Designing a minibinder against an HNH nuclease domain protein

Our target is an HNH nuclease domain-containing protein from Bacillales, and what we have may be just one domain of it.

Target sequence: MITVLNTDGRELTPCTLDRAWREVNRSRAVWINEQTIQLLYNPFLFRKYRKVALKRDRYTCLWCGQPATTVDHLIPSSKGGSDLPRNLIASCGECNSRRGNRPAWEYFREKMGFIPRPLKLGFHILIALGCSKIKPRSH

The site is a patch of helices and loops, and we approach it with an 83-residue minibinder that has a sheet and a long helix.

Starting binder: MSEEVIFSSDSGKITVRKYEEDGRPIVEIVFDGDPKDVVIFVINEKDELRVRLKSPNASPRMRRIAELIVKIYLEMEDEERNQ

The two are predicted to dock like this:
Amino acid sequence: MITVLNTDGRELTPCTLDRAWREVNRSRAVWINEQTIQLLYNPFLFRKYRKVALKRDRYTCLWCGQPATTVDHLIPSSKGGSDLPRNLIASCGECNSRRGNRPAWEYFREKMGFIPRPLKLGFHILIALGCSKIKPRSH
Amino acid sequence: MSEEVIFSSDSGKITVRKYEEDGRPIVEIVFDGDPKDVVIFVINEKDELRVRLKSPNASPRMRRIAELIVKIYLEMEDEERNQ
């Protein structure tokens, strides 16, 4: 069993080696030593935010419309994405696995069969507006 | 001020408009150029998008796609768009 430390250094319930590597590979934890990982997020807050996102999205995968069983980060954790509900969408396990840590627009194109041309201009315009007034990315 | 971005695909045209109404930012998404299929978002004081459906006929699929488009653009990793 692997020792798990919360963000404040408190010990949590130990996890399996497989679970520890999953957290580390998703940039959600780091190894302190061979038997201990340090979480980079608060699991109690994430559990709350996950419930908020799932309920908000009516337990429906925003990618494909099938029942959602989990959440997906719009900006991946490995790229600094927050755990706040505005960075979470309801997702089924298949969409979550297939997307991995790819940019959300890339997976959108794969699933919906379209990304407007010119995509670069559209993203630029919306990001500029969001960054100045409505960008929730800082969460 | 109003700003407009148009997306075209094999499935049709999607127009995203951002403008102000009574000092509030409004994001309007029109599918296939038909005003009957319009989804409107309002940005509240916490910089959160809230869905305000203008068209009662907007399908759940169109609402889902519209919400996803806006969420992606608001949360996009801008540094990668230059590829």
């Amino acid at each position: 069993m692997i020792t798990v430390l919360n963000t404040d250094g408190r010990e949590l319930t130990p996890c399996t080696l497989d679970r520890a590597w999953r957290e580390v590979n998703r940039s959600r934890a780091v190894w302190i030593n061979e038997q201990t990982i340090q979480l980079l997020y608060n699991p109690f807050l994430f559990r709350k935010y996950r419930k908020v996102a799932l309920k908000r999205d009516r337990y429906t995968c925003l990618w494909c419309g099938q029942p959602a069983t989990t959440v997906d980060h719009l900006i991946p954790s490995s790229k600094g994405g927050s755990d706040l509900p505005r960075n979470l969408i309801a997702s089924c396990g298949e969409c979550n696995s297939r997307r991995g840590n790819r940019p959300a627009w890339e997976y959108f194109r794969e699933k919906m069969g379209f990304i407007p041309r010119p995509l670069k201009l559209g993203f630029h315009i919306l990001i500029a507006l969001g960054c100045s007034k409505i960008k929730p990315r800082s969460h | 001020m109003s700003e407009e971005v148009i997306f075209s695909s094999d499935s049709g045209k999607i127009t995203v408009r951002k403008y102000e109404e009574d000092g509030r930012p409004i994001v309007e998404i029109v599918f296939d150029g038909d005003p009957k299929d319009v989804v409107i978002f309002v940005i509240n004081e916490k910089d959160e998008l809230r869905v305000r459906l203008k068209s009662p006929n907007a399908s759940p699929r169109m609402r889902r796609i519209a919400e996803l488009i806006v969420k992606i653009y608001l949360e996009m990793e801008d540094e990668e768009r230059n590829q």

Every structure and outcome here is computed rather than measured, so the effects on binding could be mistaken.

At the outset, the binder's helix lays Ile65, Leu68, Ile69 and Ile72 against a hydrophobic surface that includes the target's Leu62, Trp63, Trp105 and Phe108. The binder's strands reach the target's Phe114 and Pro116, and charged residues line the rim. In each round, a script mutates the best design so far, which we call the parent.

Round 1. The combination of V5Y, E77R and R81E is likely to be detrimental to binding, relative to the parent. The binder's Val5, on the first strand, rests against the target's Gly122, while Glu77 and Arg81, on the helix, have no lasting contact. The variant cannot be placed with confidence, so we have no new contacts to read. A tyrosine ring may be too bulky so close to the target's backbone, but the charge reversals could also be responsible.

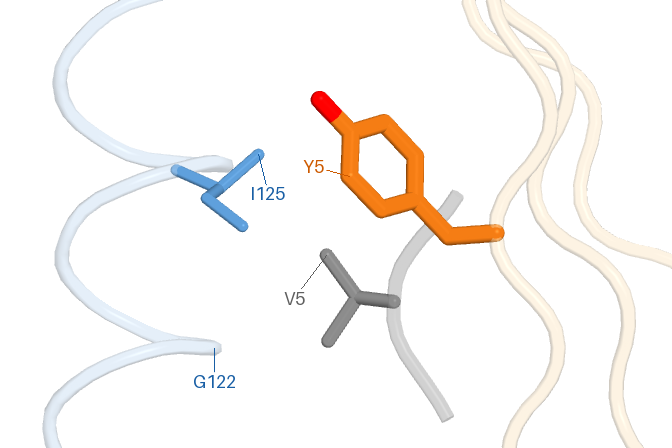
V5Y near the target's Gly122 and Ile125, with the variant laid onto the parent's pose; the old side chain is gray, the new one orange and the target's residues blue. Throughout, dashed lines are the polar contacts of just the one model drawn; the description keeps to bonds found in a majority of the models.

Round 2. Our model estimates that K46D with M76E diminishes binding. Lys46 sits in a binder loop without a steady partner, whereas Met76, on the helix, lies against the target's Trp105 and Phe123. No reliable pose emerges. Burying a carboxylate against aromatic rings costs it its water, which makes M76E the more plausible culprit.

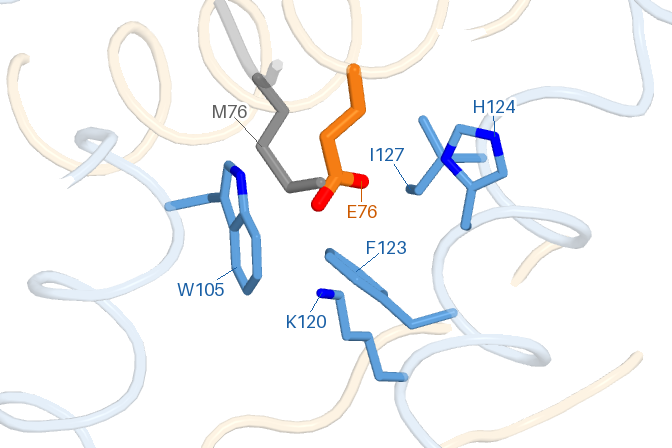
M76E with the target's Trp105, Phe123 and Ile127.

Round 3. Against the target, the V5M, R64F and M76I variant is predicted to perform worse than the parent. The binder's Arg64 hydrogen-bonds to the backbone of the target's Leu62 and leans on Gly65, and a phenylalanine side chain cannot make that bond. Meanwhile, position 5 grows longer beside the target's Gly122, and position 76 becomes branched beside Trp105. With the pose uncertain, we cannot divide the blame.

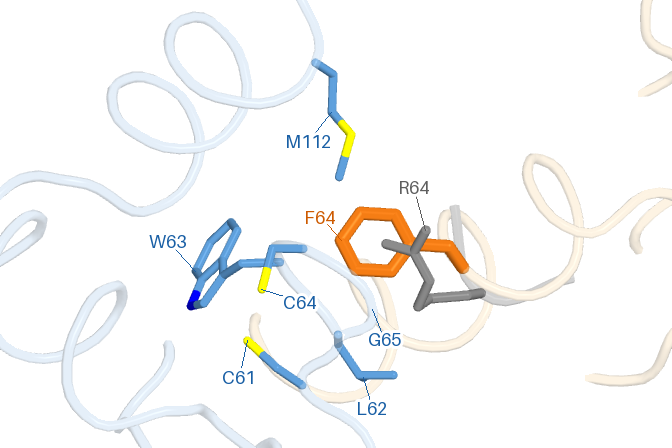
R64F beside the target's Leu62, Trp63, Cys64 and Gly65, overlaid on the parent's pose.

Round 4. With P25R and E77R, predicted binding deteriorates. Neither the binder's Pro25, on the third strand, nor Glu77 holds on to the target in the parent, and the variant finds no convincing placement. Added positive charge might be unwelcome on a target rich in arginine and lysine, but the contacts do not explain this result.

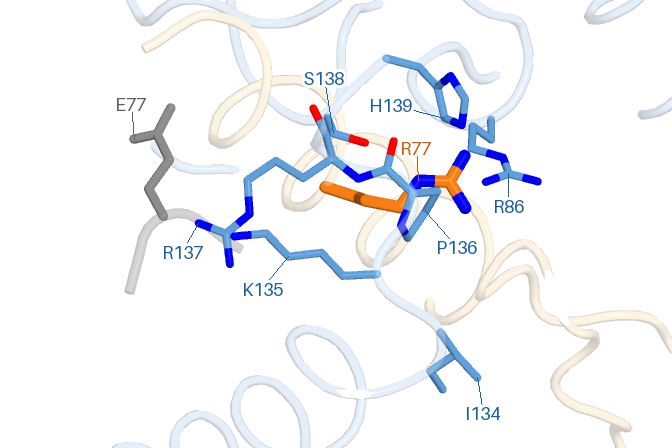
E77R with the target's Arg86, Lys135 and Arg137, shown in the parent's pose.

Round 5. Together, E48D, I72M and E77Q are expected to weaken binding. Of these binder positions, only Ile72 engages the target, nestling among Trp63, Ala104, Trp105 and Phe108. Methionine is still hydrophobic, but it is longer and more flexible, and may fill this hollow less neatly. That is only an inference, since the variant's docking is unresolved.

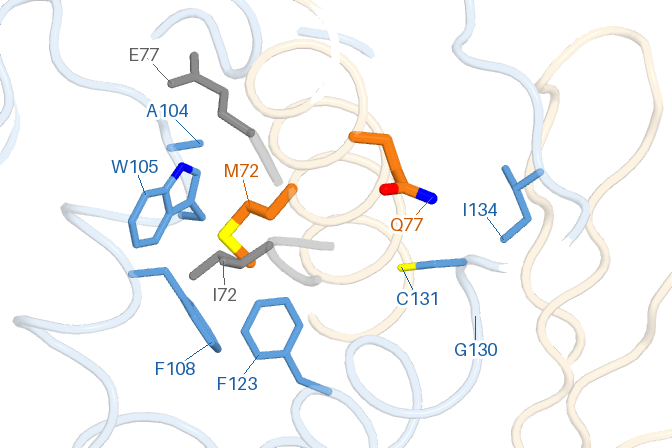
I72M and E77Q with the target's Ala104, Trp105, Phe108 and Ile134.

Round 6. Our model estimates that F7Q with D10S reduces binding. The binder's Phe7, on the first strand, lies against the target's Pro116, while Asp10 is in a loop with no regular partner. Aromatic rings stack well on proline, and a polar glutamine would probably give that up. We get no trustworthy pose in which to check.

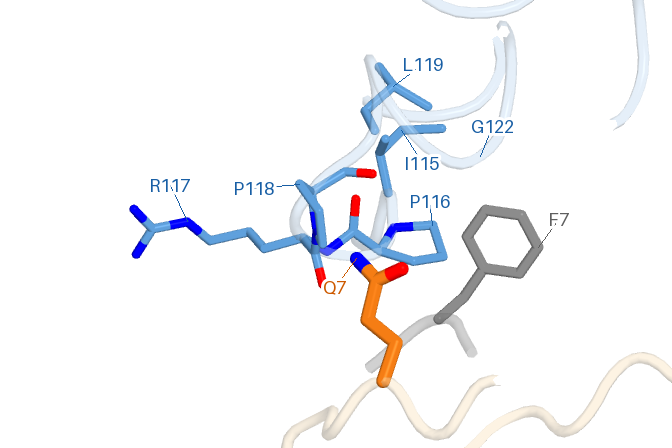
F7Q near the target's Ile115, Pro116 and Leu119, overlaid on the parent's pose.

Round 7. The M76E and E77R variant is predicted to fare worse than the parent, and its position on the target is unclear. Once more, an acid replaces the binder's methionine beside the target's Trp105 and Phe123. Glutamate here has now lost with different partners, which is suggestive, although E77R has also appeared only in losing variants so far.

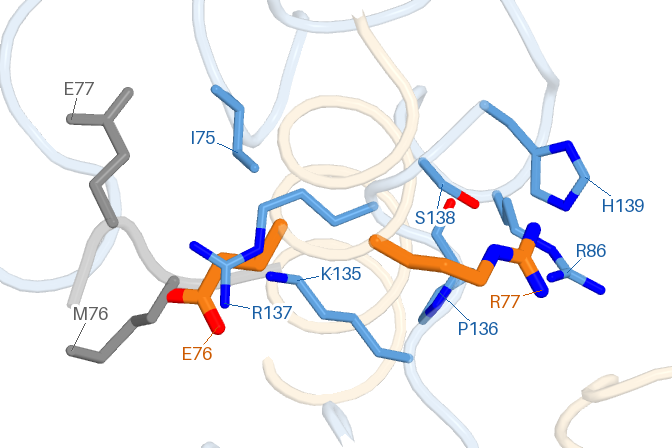
M76E and E77R with the target's Ile75, Arg86 and Arg137, shown in the parent's pose.

Round 8. With I72N and Y73F, computed binding declines. Asparagine brings a polar amide to the binder position cradled by the target's Trp63, Trp105 and Phe108. Next door, the binder's Tyr73, which touches the target's Leu119 and Phe123, loses just its hydroxyl. No dependable pose is found; chemically, the harsher change at 72 is the likelier cause.

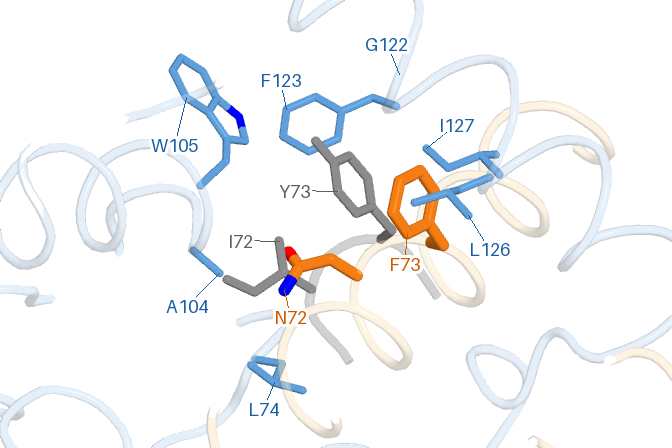
I72N and Y73F among the target's Ala104, Trp105 and Phe123, overlaid on the parent's pose.

Round 9. K18R with I43V is likely to be neutral for binding. The binder's Lys18, on the second strand, touches the target's Leu129, and arginine lets that contact go. Position 43 stays off the interface. The pose shifts, bringing the binder's Arg64 against the target's Cys64 and its Lys71 against Leu62. These conservative mutations seem to trade one contact for others, and we keep the parent.

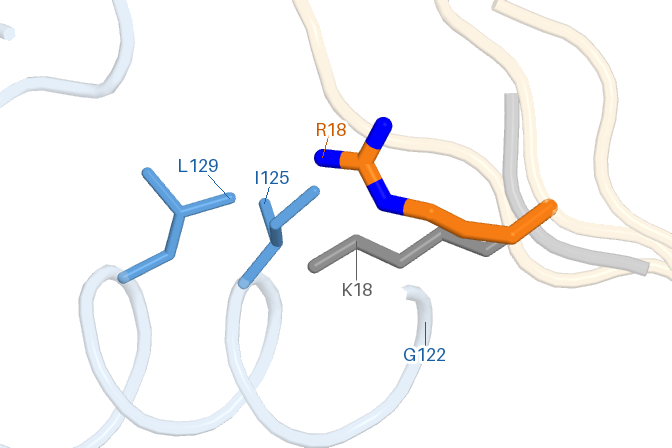
K18R near the target's Ile125 and Leu129, with the parent laid onto the new pose.

Round 10. Our model estimates that K18E, K71Q and N82S together diminish binding. The binder's Lys71 touches the target's Leu74 but also sits near the like-charged Arg56, so a neutral glutamine might seem a relief. Lys18 reverses its charge beside the target's Leu129, and Asn82 has no contact to lose. Yet the variant does not settle into a clear pose, and the cause remains open.

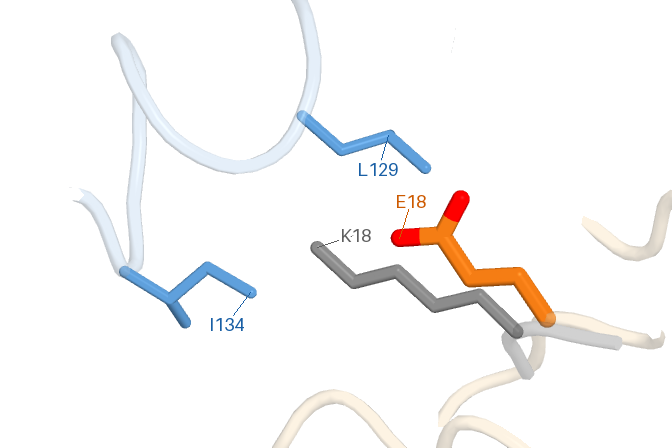
K18E near the target's Leu129 and Ile134, shown in the parent's pose.

Round 11. The M76A and E77R variant is predicted to perform worse than the parent. Alanine is too short to reach the target's Trp105 and Phe123 as the binder's methionine does, and the placement is again unreliable. Glutamate, isoleucine and alanine at 76 have all lost, which hints that a long, unbranched hydrophobic chain suits it, though none is tested alone.

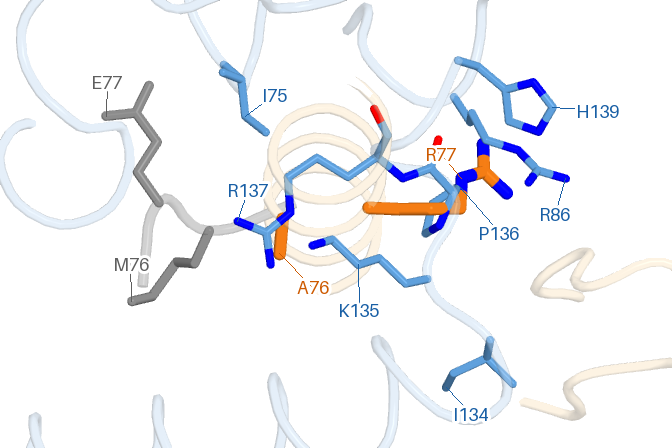
M76A and E77R with the target's Ile75, Arg86 and Ile134, overlaid on the parent's pose.

Round 12. With P25R, E75V and E77R, predicted binding improves greatly, and all three mutations go into the new parent. Compare round 4, where the same arginines lose without E75V: on this background, the valine makes the difference. Like the glutamate it replaces, the binder's Val75 lies against the target's Leu74 and Ile75, but it now offers those greasy side chains a hydrophobic partner, which probably explains the gain. Neither arginine makes a steady contact.

The pose also shifts. The binder's Arg64 reaches the target's Cys64, its Glu79 reaches Ile75, and its Glu67 moves away from the like-charged Asp57. In exchange, Ile72 leaves the target's Phe108 and Met76 leaves Trp105.

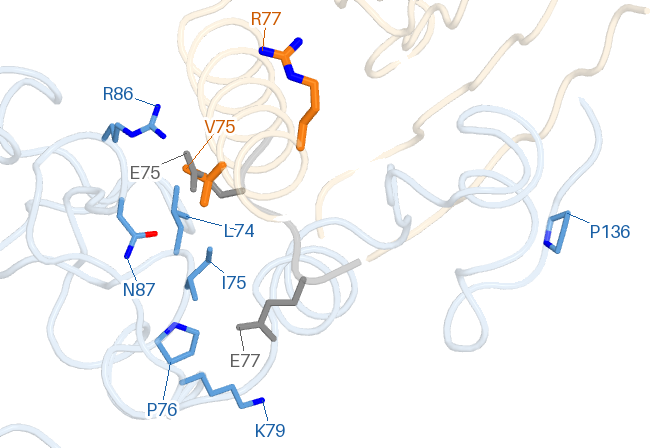
E75V and E77R with the target's Leu74, Ile75 and Arg86.

Round 13. K18D with K71R is likely to be beneficial for binding, and both are carried forward. The binder's position 18 is now off the interface, before and after mutation. Arg71 trades the lysine's contact with the target's Leu62 for contacts with Arg56 and Ile89. The like charge remains, but arginines can stack their flat ends, which may offset it. As the binder shifts, its Asp47 forms a salt bridge with the target's Arg86, and its Ile72 regains Phe108. Either mutation could contribute.

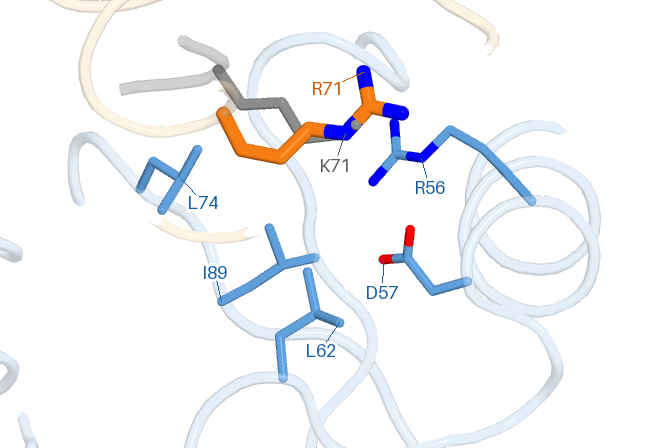
K71R among the target's Arg56, Leu62 and Ile89.

Round 14. Our model estimates that D47H, I72R and E79R sharply diminish binding, leaving no credible pose. Histidine removes the binder's acid from the salt bridge with the target's Arg86. Arg72 brings a charge into the hollow between the target's Trp63, Trp105 and Phe108, and Arg79 replaces a glutamate resting on Ile75. Each could hurt, but notice that every variant replacing Ile72 has lost.

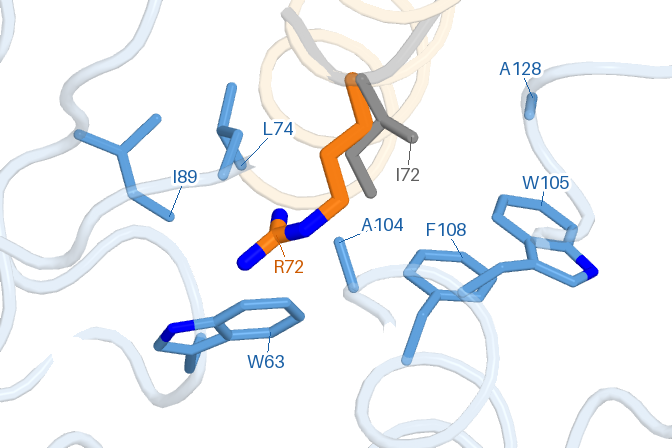
I72R among the target's Trp63, Trp105 and Phe108, shown in the parent's pose.

Round 15. The I6V and L68E variant is predicted to perform far worse than the parent. The binder's Ile6, now touching the target's Leu119, is only trimmed. Leu68, however, is tucked against the target's Leu62, Trp63 and Phe108, where a glutamate would have little to satisfy its charge. That seems the likelier reason why no firm pose survives.

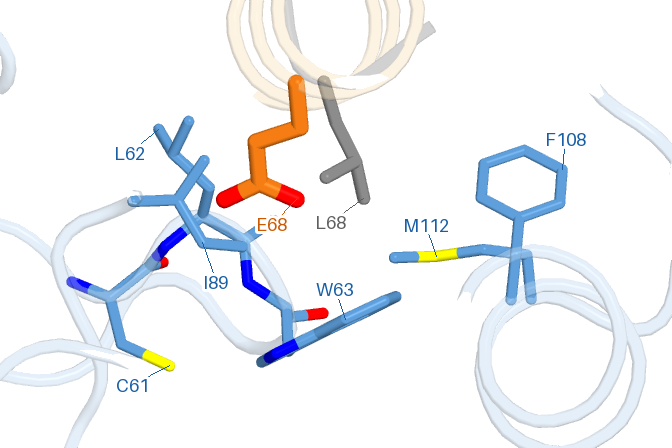
L68E beside the target's Leu62, Trp63 and Phe108, overlaid on the parent's pose.

Round 16. With E4A and K46D, computed binding improves, and this variant becomes the parent. Neither binder position, on the first strand or in the loop, contacts the target steadily before or after, so the effect appears indirect. In the shifted pose, the binder's Ile6 moves from the target's Leu119 to Trp105, its Phe7 leaves Trp105, and its Tyr73 meets Cys131. K46D is evidently acceptable here, which fits our suspicion of M76E in round 2.

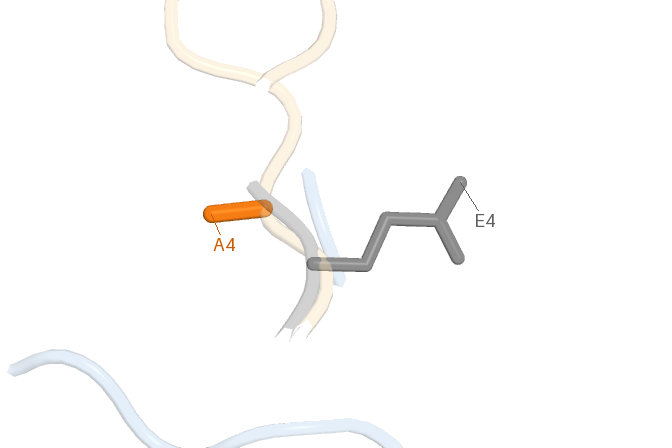
E4A, with the parent laid onto the new pose and no target residue close enough to draw.

Round 17. D10S with F31M is likely to be strongly detrimental to binding. The binder's Asp10 only grazes the target's Arg117, and serine loses even that. Position 31, on the third strand, has no target contact either way. The binder's Tyr73 loses the target's Cys131, but Ile6 gains Leu119, Phe7 gains Trp105, and Ser8 forms a backbone hydrogen bond with Ile115. These contacts hardly explain so large a drop; perhaps Phe31 supports the binder's own fold.

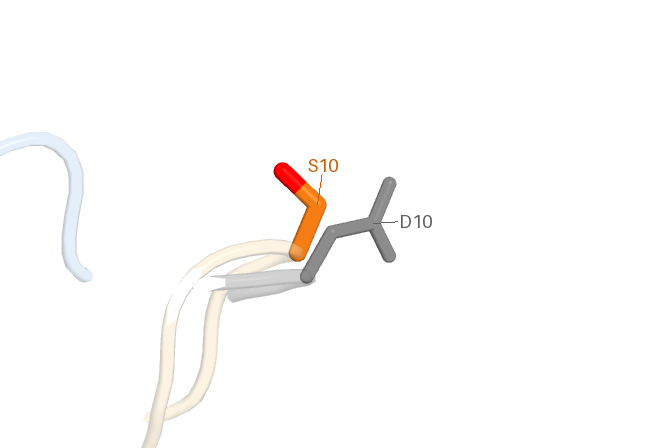
D10S, with the parent superimposed on the new pose and no target residue within drawing range.

Round 18. Our model estimates that E3N, V5R and R81L reduce binding, so the parent stays. None of these binder positions has a stable target contact, before or after. Still, the pose moves: the binder's Ile6 loses the target's Trp105, and its Tyr73 slides from Cys131 to Leu129. Contacts gained in round 16 are undone, which may account for the loss, though we cannot say which mutation drives it.

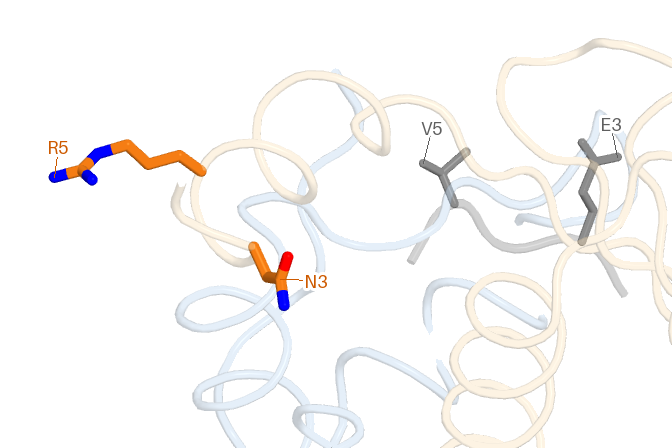
V5R and E3N, with the parent laid onto the new pose and no target residue near enough to show.

Our best design is therefore the one from round 16, carrying E4A, K18D, P25R, K46D, K71R, E75V and E77R. It is predicted to bind far better than the starting design, with a confidently modelled interface.

Final binder: MSEAVIFSSDSGKITVRDYEEDGRRIVEIVFDGDPKDVVIFVINEDDELRVRLKSPNASPRMRRIAELIVRIYLVMRDEERNQ

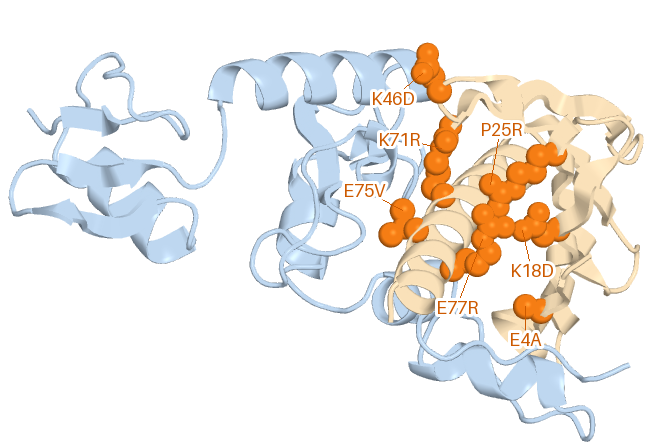
The whole final complex, with the target in pale blue, the binder in pale orange and the side chains that differ from the start as orange spheres.

So what does this target want? The predictions favor a hydrophobic helix face, with the binder's Ile65, Leu68, Ile69 and Ile72 covering the target's surface around Trp63, Trp105 and Phe108. They favor extending that face with valine at 75, against the target's Leu74 and Ile75, the best-isolated gain we have seen. They also favor keeping the binder's Tyr73 and Met76, which end up against the target's Cys131, and an aromatic Phe7 against Phe114, Ile115, Pro116 and Ile127.

At the rim, the favored design uses the binder's Arg64 to hydrogen-bond to the backbone of the target's Leu62 and Trp63, and Arg71 to lie along Arg56 and Ile89. The binder's Glu67 and Asp78 form salt bridges with the target's Arg58 and Arg86, although those pairings are not tested directly.

The predictions argue against charged or polar side chains at binder positions 7, 68, 72 and 76, and against reshaping 72 or 76, bearing in mind that those mutations always come with others. Finally, they suggest care away from the interface, where mutations can shift the modelled pose for better or worse.